Engineer: The target is a YwqK family antitoxin from an Enterobacteriaceae toxin-antitoxin system. Its site is a stretch of beta strands and adjoining loops, and the binder is a helical miniprotein of 92 residues.

Target sequence: NGVLKQKHSYLNQKLEGPAFEYFPDGKIKGKYSYSKGTIVGTSTEYYSTGKIRGVYHRNNQGENDGTFEQYSEEGKLLSKATYKNGKQLSAQSWYENGHPKEESDR

Starting binder: SEEEARRRILEEIEQLVEQVRRILEELERNADKVSDQDEIFLRYYRFQYDSLVAELRASAGDASRAELERLRDQFRYLHRNLAPILERARAQ

Predicted complex (target, then binder):
């Protein structure tokens, strides 16, 4: 409860450069990059154990571009979506046992 | 006047901040109603919201009108994108 939750950098009063999100115990919860106030590039989200929870990609305009993947704490792929210039091309989800969920692609 | 315009924009931002906060909190309380894909965006919008609130706190006292308008647009963007997620979650 007074523990640093986020750390940001600024250029000309806009979010710029690396940004971090933290769990209450101080471990990294998320790593992001800003350019001109917008999240760009690759962002990584973690579980409190340090295992990767998600990896997300955005183009230089801050639009979703590339893959958006989410993992279980055991490292199994639970969700994957692909984007091109902000538009979703596909999406899939799985149960932890590896069986695909009955969801339509979008 | 310029100062009156700034005050009106700040009031709008404060309303948007509260609206987005409430949506985020409702979705987070009802995470079992949020689809796998929407959950990815919910976490992303939560981070973005917290970042914008931090930016607002750091700059509102001396931000120009144009800077405040940009912040307002960013909170409007969050509200606009979170509203469909909330509607889908409520329909579950």
């Amino acid at each position: 409860n007074g523990v640093l939750k986020q750390k940001h950098s600024y250029l000309n009063q806009k979010l710029e450069g690396p940004a971090f999100e933290y769990f209450p115990d101080g471990k990294i919860k998320g790593k992001y990059s800003y350019s001109k106030g917008t999240i760009v590039g690759t962002s990584t989200e973690y579980y409190s154990t340090g295992k990767i929870r998600g990896v997300y990609h955005r183009n230089n305009q801050g639009e979703n571009d590339g893959t958006f993947e989410q993992y279980s704490e055991e490292g199994k792929l639970l969700s994957k979506a692909t984007y091109k210039n902000g538009k979703q091309l596909s999406a899939q989800s799985w149960y932890e046992n590896g069986h695909p969920k009955e969801e339509s692609d979008r | 006047s310029e100062e009156e315009a700034r005050r009106r924009i700040l009031e709008e931002i404060e309303q948007l901040v509260e609206q987005v906060r409430r949506i985020l909190e409702e979705l987070e309380r009802n995470a079992d109603k949020v689809s796998d894909q929407d959950e990815i965006f919910l976490r992303y919008y939560r981070f973005q919201y917290d970042s914008l609130v931090a930016e607002l706190r750091a700059s509102a006292g001396d931000a120009s009108r144009a800077e405040l308008e940009r912040l307002r647009d960013q909170f409007r963007y969050l509200h606009r994108n979170l509203a469909p997620i909330l509607e889908r979650a409520r329909a579950q």

Analyst: Every structure and outcome here is predicted, and none is measured. Each candidate is compared with the template, the best design so far. Residues are the binder's unless marked as the target's.

Engineer: What do Arg43 to Ile and Glu67 to Phe do? Arg43, on helix 2, forms a salt bridge with target Glu45 and hydrogen bonds with target Tyr56 and Gln70. Glu67, on helix 3, grazes target Gln13.

Analyst: The pair is predicted to be deleterious, and no reliable binding pose emerges. Losing arginine's polar network is a plausible cause, though Phe67 may contribute.

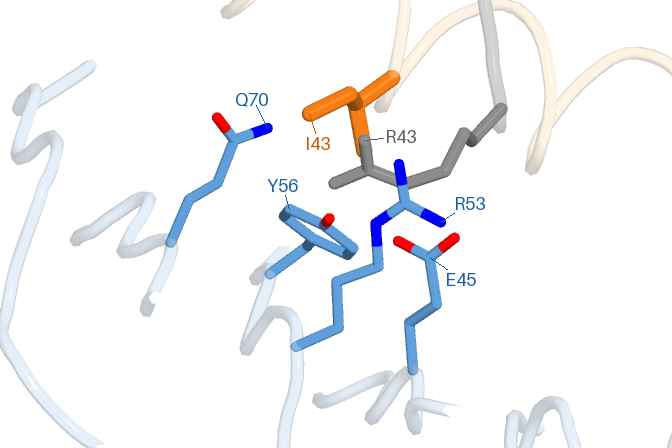
Arg43 to Ile beside target Glu45, Arg53, Tyr56 and Gln70, with the old side chain gray, the new one orange and target residues blue. The close-ups each come from a single predicted structure, whose polar contacts are dashed; the description keeps to bonds found in a majority of the models.

Engineer: How about Gln37 to Arg with Tyr44 to Phe, both on helix 2? Gln37 hydrogen bonds to target Gln88, and Tyr44 rests against target Ile39 and Arg58.

Analyst: That is predicted to be neutral, so the template stays. Arg37 lies against target Gln88 and Ala91, while Phe44 keeps tyrosine's partners and adds target Tyr32. The hydroxyl appears dispensable.

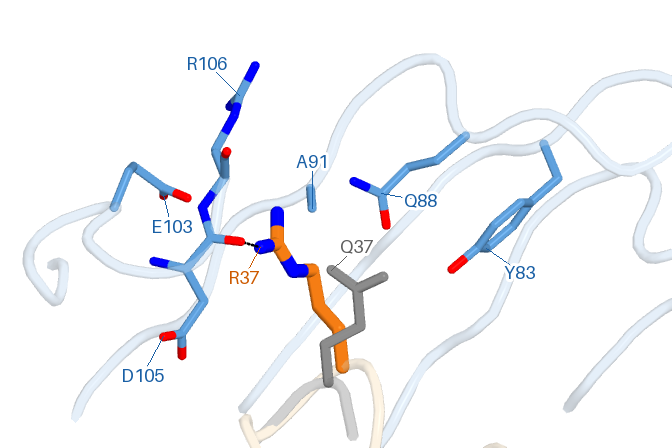
Gln37 to Arg near target Tyr83, Gln88 and Ala91.

Engineer: And Arg43 to Tyr with Asp50 to Glu? Arg43 has that bridge to target Glu45, while Asp50, further along helix 2, only brushes target Gln6.

Analyst: This candidate is predicted to bind more weakly and cannot be placed with confidence. Like isoleucine, tyrosine lacks the positive charge, which may be the shared problem.

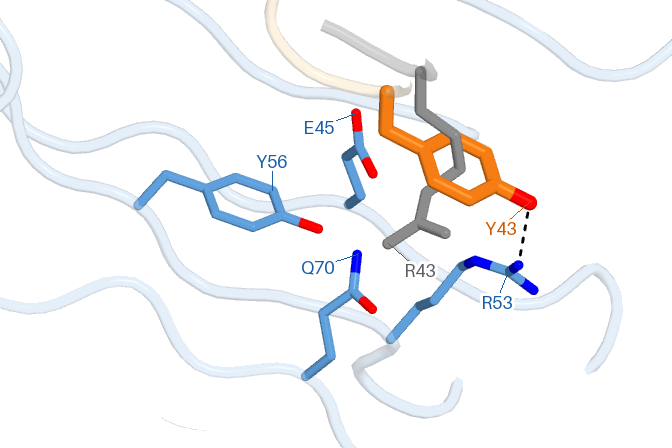
Arg43 to Tyr among target Glu45, Arg53, Tyr56 and Gln70.

Engineer: Consider Ser35 to Ala, Asp36 to Glu and Glu55 to Arg. Loop residue Ser35 skims target Arg106. On helix 2, Asp36 forms a salt bridge with target Lys101, and Glu55 leans on target Tyr10.

Analyst: Together they are predicted to be deleterious. The charge reversal at 55 is a suspect, but without a dependable pose, contacts cannot explain the result.

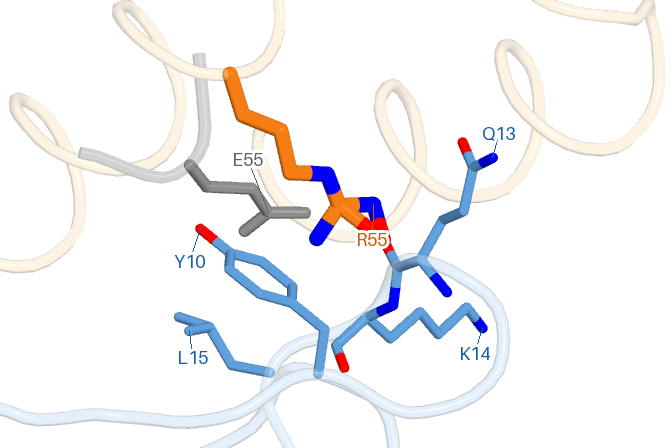
Glu55 to Arg near target Tyr10, Gln13, Lys14 and Leu15.

Engineer: What about Asp36 to Asn, Ile40 to Met and Tyr44 to Gln? Asp36 pairs with target Lys101, Ile40 sits against target Tyr56, Phe68 and Gln70, and Tyr44 against target Ile39 and Arg58.

Analyst: The candidate is predicted to bind more tightly and becomes the template. Asn36 makes a backbone hydrogen bond with target Gln70, and Met40 keeps isoleucine's partners. Gln44 touches target Tyr56 and hydrogen bonds to target Arg58. Flexible side chains may fit these strands better, but no single mutation can take the credit.

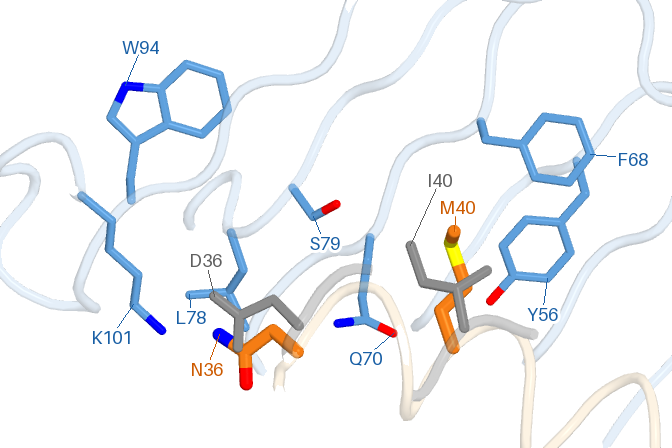
Ile40 to Met and Asp36 to Asn beside target Tyr56, Phe68, Gln70 and Lys101.

Engineer: Next are Leu42 to Arg, Ser51 to Ile and Leu52 to Ile on helix 2, plus Ala58 to Pro in the following loop. Only Ser51 has a steady contact, a hydrogen bond to target Tyr34.

Analyst: The set is predicted to be strongly beneficial and is carried forward. The binder shifts, with Ile51 against target Gln6 and His8, Asn36 against target Gln70 and Ser79, and Gln37 against target Phe68. Nonpolar bulk at 51 may favor this seating, though the other mutations could act through the binder's shape.

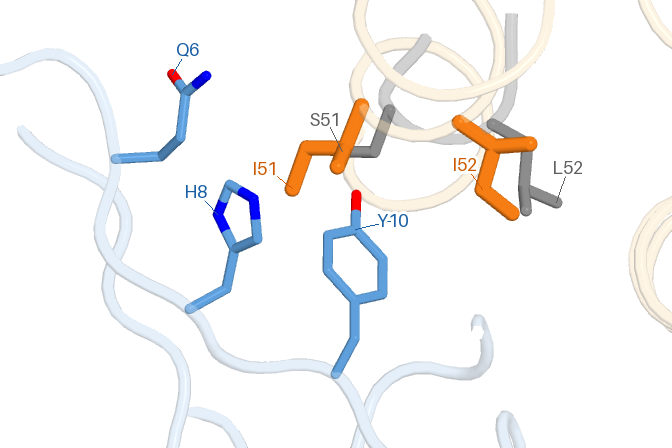
Ser51 to Ile and Leu52 to Ile near target Gln6, His8 and Tyr10, with the old binder laid onto the new pose.

Engineer: What of Ser35 to His, Gln48 to Met, Asp73 to Glu and Tyr77 to Glu? Ser35 has no steady partner. Gln48 touches target Leu15 and Tyr34 and bonds to target Gly37's backbone. On helix 3, Asp73 pairs with target Lys14, while Tyr77 touches target Thr38 and bonds to target Ile39's backbone.

Analyst: They are predicted to be strongly deleterious, leaving no trustworthy pose. Methionine cannot replace glutamine's hydrogen bond and glutamate lacks tyrosine's ring, so several anchors may fail together.

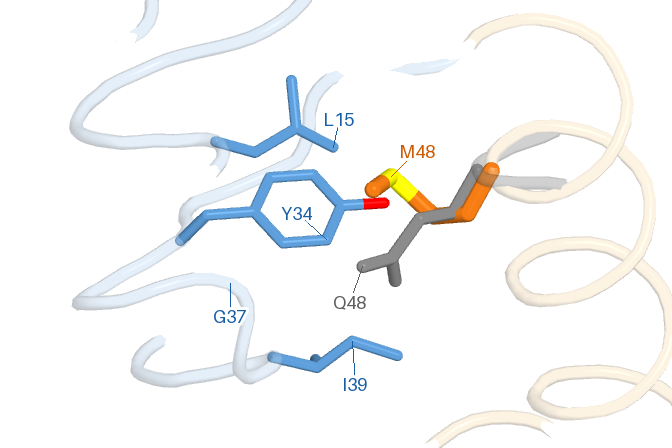
Gln48 to Met, laid onto the template's pose, near target Leu15, Tyr34, Gly37 and Ile39.

Engineer: Take Gln37 to Glu, Phe41 to Tyr, Ile51 to Gly and Tyr77 to Arg. Gln37 meets target Phe68, Phe41 target Tyr56 and Asn64, Ile51 target Gln6 and His8, and Tyr77 target Thr38 and Ile39.

Analyst: This one is predicted to bind far more weakly. The pose moves and Tyr41 reaches target Phe68, but the other new residues hardly reach the target. Lost packing across both helices probably contributes.

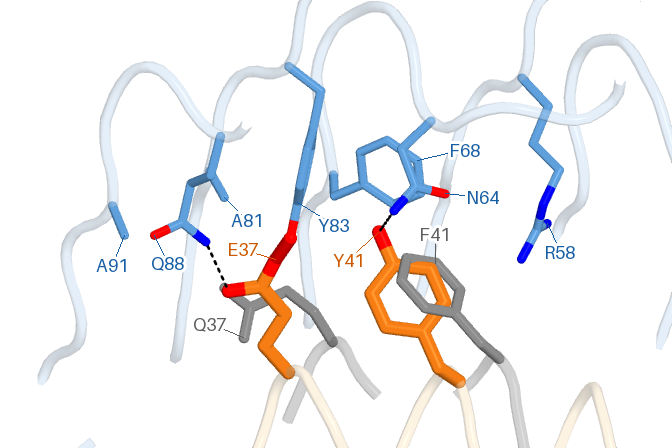
Gln37 to Glu and Phe41 to Tyr near target Asn64, Phe68 and Tyr83.

Engineer: And Arg6 to Glu, Asn36 to Asp, Met40 to Val and Ile51 to Gly? Arg6, on helix 1, has no steady contact. Asn36 touches target Gln70 and Ser79, and Ile51 target Gln6 and His8. Met40 spans target Thr44, Glu45, Gly54, Val55, Tyr56 and Phe68.

Analyst: The combination is predicted to be highly deleterious. In a shifted pose, Glu6 gains a salt bridge to target Lys7, but Val40 covers only target Tyr56, Phe68 and Gln70, and Asp36 and Gly51 make glancing contacts. The shorter side chains at 40 and 51 likely leave gaps.

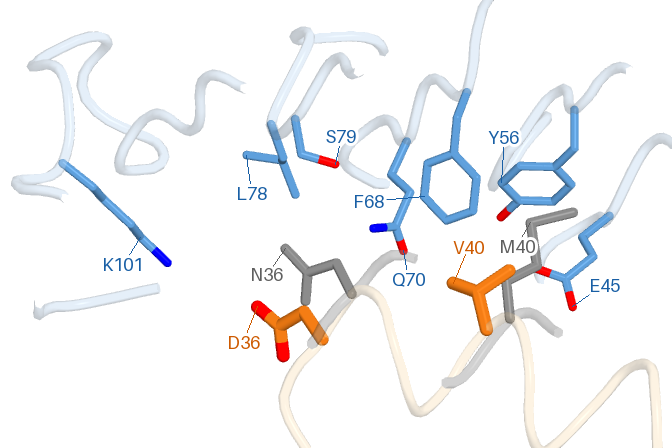
Met40 to Val and Asn36 to Asp beside target Tyr56, Phe68, Gln70 and Ser79.

Engineer: How do Glu55 to Ala, Glu67 to Asn and Arg70 to Phe fare? Glu55 hydrogen bonds to target His8 and Tyr10, and Glu67 touches target Gln13. Arg70 bonds to target Gln13 and target Asn12's backbone, lying along target Lys14.

Analyst: The candidate is predicted to bind much more weakly. Asn67 bonds to target Gln13, but Ala55 merely touches target Tyr10, and Phe70 target Gln13 and Lys14. Nonpolar contact seems a poor substitute for hydrogen bonds to this loop.

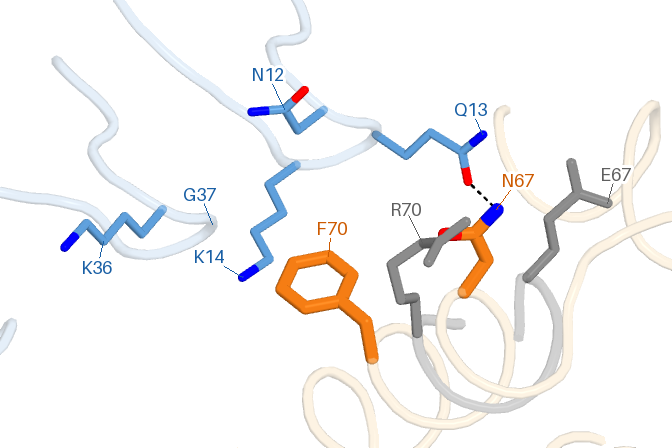
Arg70 to Phe and Glu67 to Asn near target Asn12, Gln13 and Lys14.

Engineer: What about Tyr45 to His and Phe47 to Met, midway along helix 2? Tyr45 touches target Ile39 and bonds to target Arg58. Phe47 covers target Gln6, Ala19, Phe20, Glu21 and Tyr32.

Analyst: That pair is predicted to be strongly deleterious. His45 just brushes target Arg58, and Met47 keeps only target Glu21 and Tyr32. The larger rings probably supply packing that these replacements cannot.

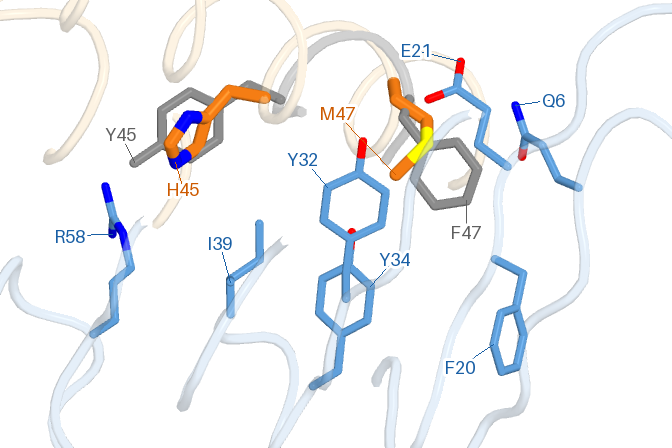
Phe47 to Met and Tyr45 to His near target Glu21, Tyr32, Ile39 and Arg58.

Engineer: And Arg43 to Phe with Gln74 to Met? Arg43 pairs with target Glu45, close to the like-charged target Arg53. Gln74, on helix 3, touches target Lys14 and bonds to target Gln13's backbone.

Analyst: The result is predicted to bind far more weakly, with no credible pose. Any relief of charge repulsion is apparently outweighed by losing polar contacts, though the two effects cannot be separated.

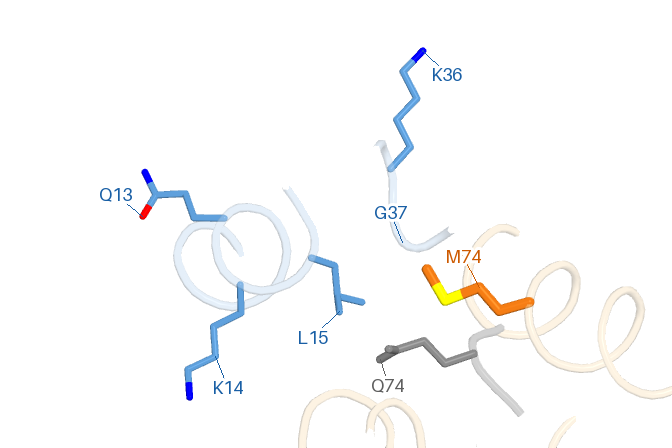
Gln74 to Met beside target Gln13, Lys14 and Leu15.

Engineer: Consider Phe41 to Trp, Gln48 to Glu, Glu55 to Thr and Glu67 to Asp. Phe41 touches target Tyr56 and Asn64, Gln48 bonds to target Gly37, Glu55 to target His8 and Tyr10, and Glu67 touches target Gln13.

Analyst: These are predicted to be very deleterious. Trp41 adds target Phe68, and Glu48 turns to target Ile39 and a salt bridge with target Arg58. Thr55 and Asp67 scarcely reach the target's loop, suggesting that length matters there.

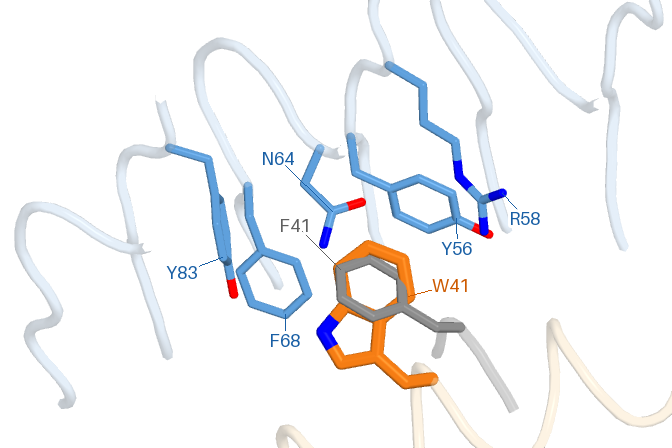
Phe41 to Trp among target Tyr56, Asn64, Phe68 and Tyr83.

Engineer: What happens with Met40 to Phe, Phe41 to Leu and Phe47 to Leu? Met40 and Phe41 share target Tyr56, while Phe47 covers the patch around target Phe20 and Tyr32.

Analyst: The candidate is predicted to bind more weakly. Phe40 retains only target Glu45, Tyr56 and Phe68, Leu41 grazes target Arg58 and Asn64, and Leu47 keeps target Glu21 and Tyr32. All remain hydrophobic, so shape is the likely issue.

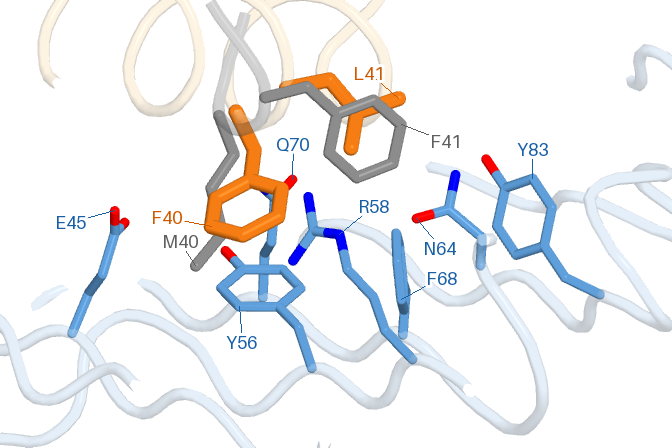
Met40 to Phe and Phe41 to Leu near target Glu45, Tyr56, Asn64 and Phe68.

Engineer: How about Ser35 to Arg, Gln37 to Met and Glu67 to Leu? Ser35 lacks a steady partner, Gln37 touches target Phe68, and Glu67 target Gln13.

Analyst: They are predicted to be strongly deleterious. Arg35 reaches target Arg106 and Met37 target Ala81, while Leu67 only skims target Gln13. Asn36 loses its packing on target Gln70 and Ser79, so the start of helix 2 may sit less well.

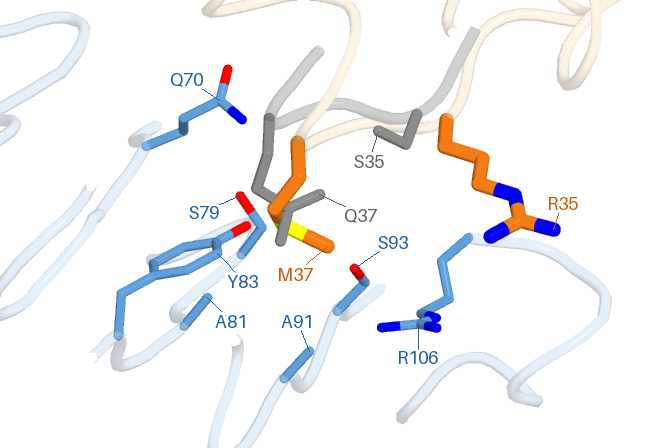
Gln37 to Met and Ser35 to Arg near target Gln70, Ser79, Ala81 and Arg106.

Engineer: And Tyr45 to Phe with Gln92 to Tyr? Tyr45 touches target Ile39 and bonds to target Arg58. Gln92, at the chain's end, grazes target Arg106.

Analyst: This pair is predicted to be beneficial and joins the template. Phe45 keeps target Ile39, Asn81 on helix 3 now bonds to target Arg58, and Tyr92 has no lasting contact. Removing the hydroxyl may free that arginine for another partner, although Tyr92 could act indirectly.

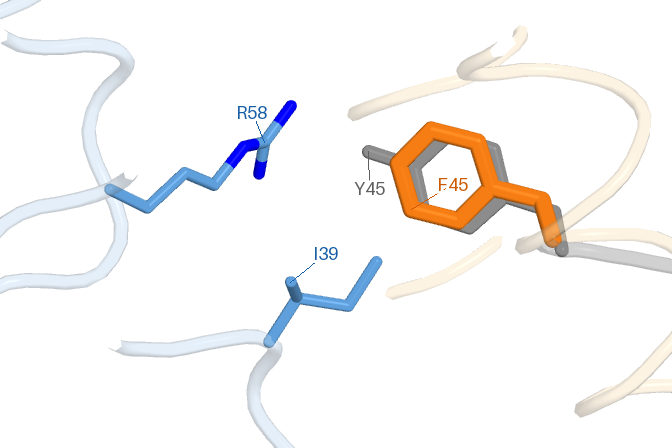
Tyr45 to Phe beside target Ile39 and Arg58.

Engineer: What of Glu55 to Ile, Arg70 to Lys and Tyr77 to Leu? Glu55 bonds to target His8 and Tyr10, Arg70 to target Asn12 and Gln13, and Tyr77 to target Ile39's backbone.

Analyst: That candidate is predicted to bind much more weakly. The binder shifts, Ile55 rests on target Tyr10, Lys70 hardly reaches target Asn12, and Leu77 has no steady partner. The lost hydrogen bonds are a likely cause, even with the charge at 70 preserved.

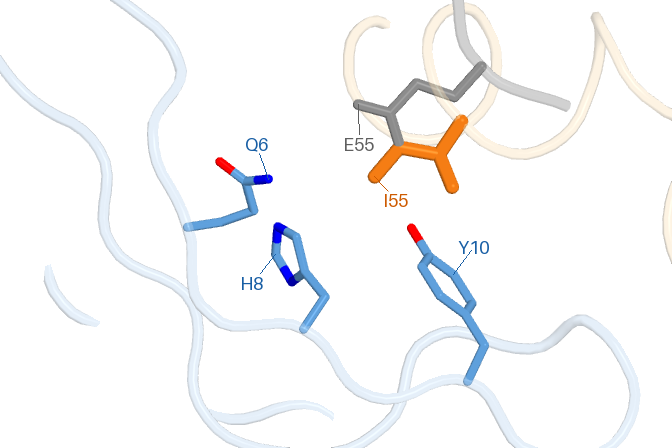
Glu55 to Ile near target Gln6, His8 and Tyr10.

Engineer: How do Gln44 to Phe and Gln48 to Glu fare? Gln44 touches target Tyr32 and Ile39 and bonds to target Tyr34, Ser43 and Tyr56. Gln48 touches target Leu15 and Tyr34 and bonds to target Gly37's backbone.

Analyst: The pair is predicted to be highly deleterious. Phe44 lies against target Tyr32, Ile39, Tyr56 and Arg58, and Glu48 against target Ile39, without those hydrogen bonds. This region seems to suit neutral amides, which can both donate and accept.

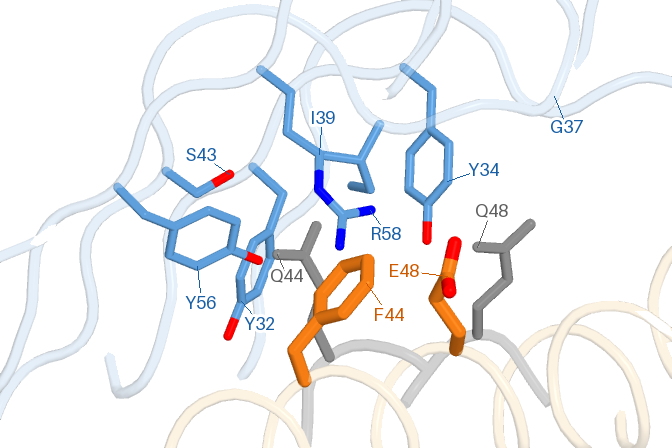
Gln44 to Phe and Gln48 to Glu among target Tyr34, Gly37, Ser43 and Tyr56.

Engineer: Which design comes out best overall?

Analyst: The template that gains Phe45 and Tyr92, which also carries Asn36, Met40, Arg42, Gln44, Ile51, Ile52 and Pro58. It is predicted to bind far more tightly than the start, with a confidently modelled interface.

Its sequence: SEEEARRRILEEIEQLVEQVRRILEELERNADKVSNQDEMFRRQFRFQYDIIVAELRPSAGDASRAELERLRDQFRYLHRNLAPILERARAY

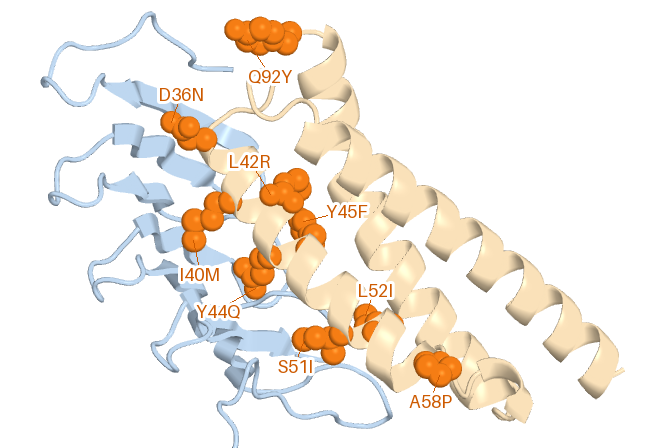
The whole final complex, with the target pale blue, the binder pale orange and side chains that differ from the start as orange spheres.

Engineer: So what does this target want from a binder?

Analyst: The predictions favor helix 2 lying across the strands with well-fitted nonpolar side chains: flexible Met40 over target Tyr56 and Phe68, phenylalanines at 41, 45 and 47, and Ile51 by target Gln6 and His8. Among these, they favor positive Arg43 facing target Glu45 and hydrogen-bonding glutamines at 44 and 48, with Asn36 and Gln37 seating the helix's start.

At the target's loop from His8 to Lys14, they favor polar partners with enough reach: Glu55, Glu67, Arg70, Asp73 and Gln74. Tyr77 and Asn81 add hydrogen bonds to target Ile39 and Arg58.

They disfavor candidates that remove the charge at 43, shrink 40, 47 or 51, replace the amide at 48, or trade the loop's hydrogen bonds for hydrophobic contact. Because the mutations come in groups, each of these preferences remains an inference.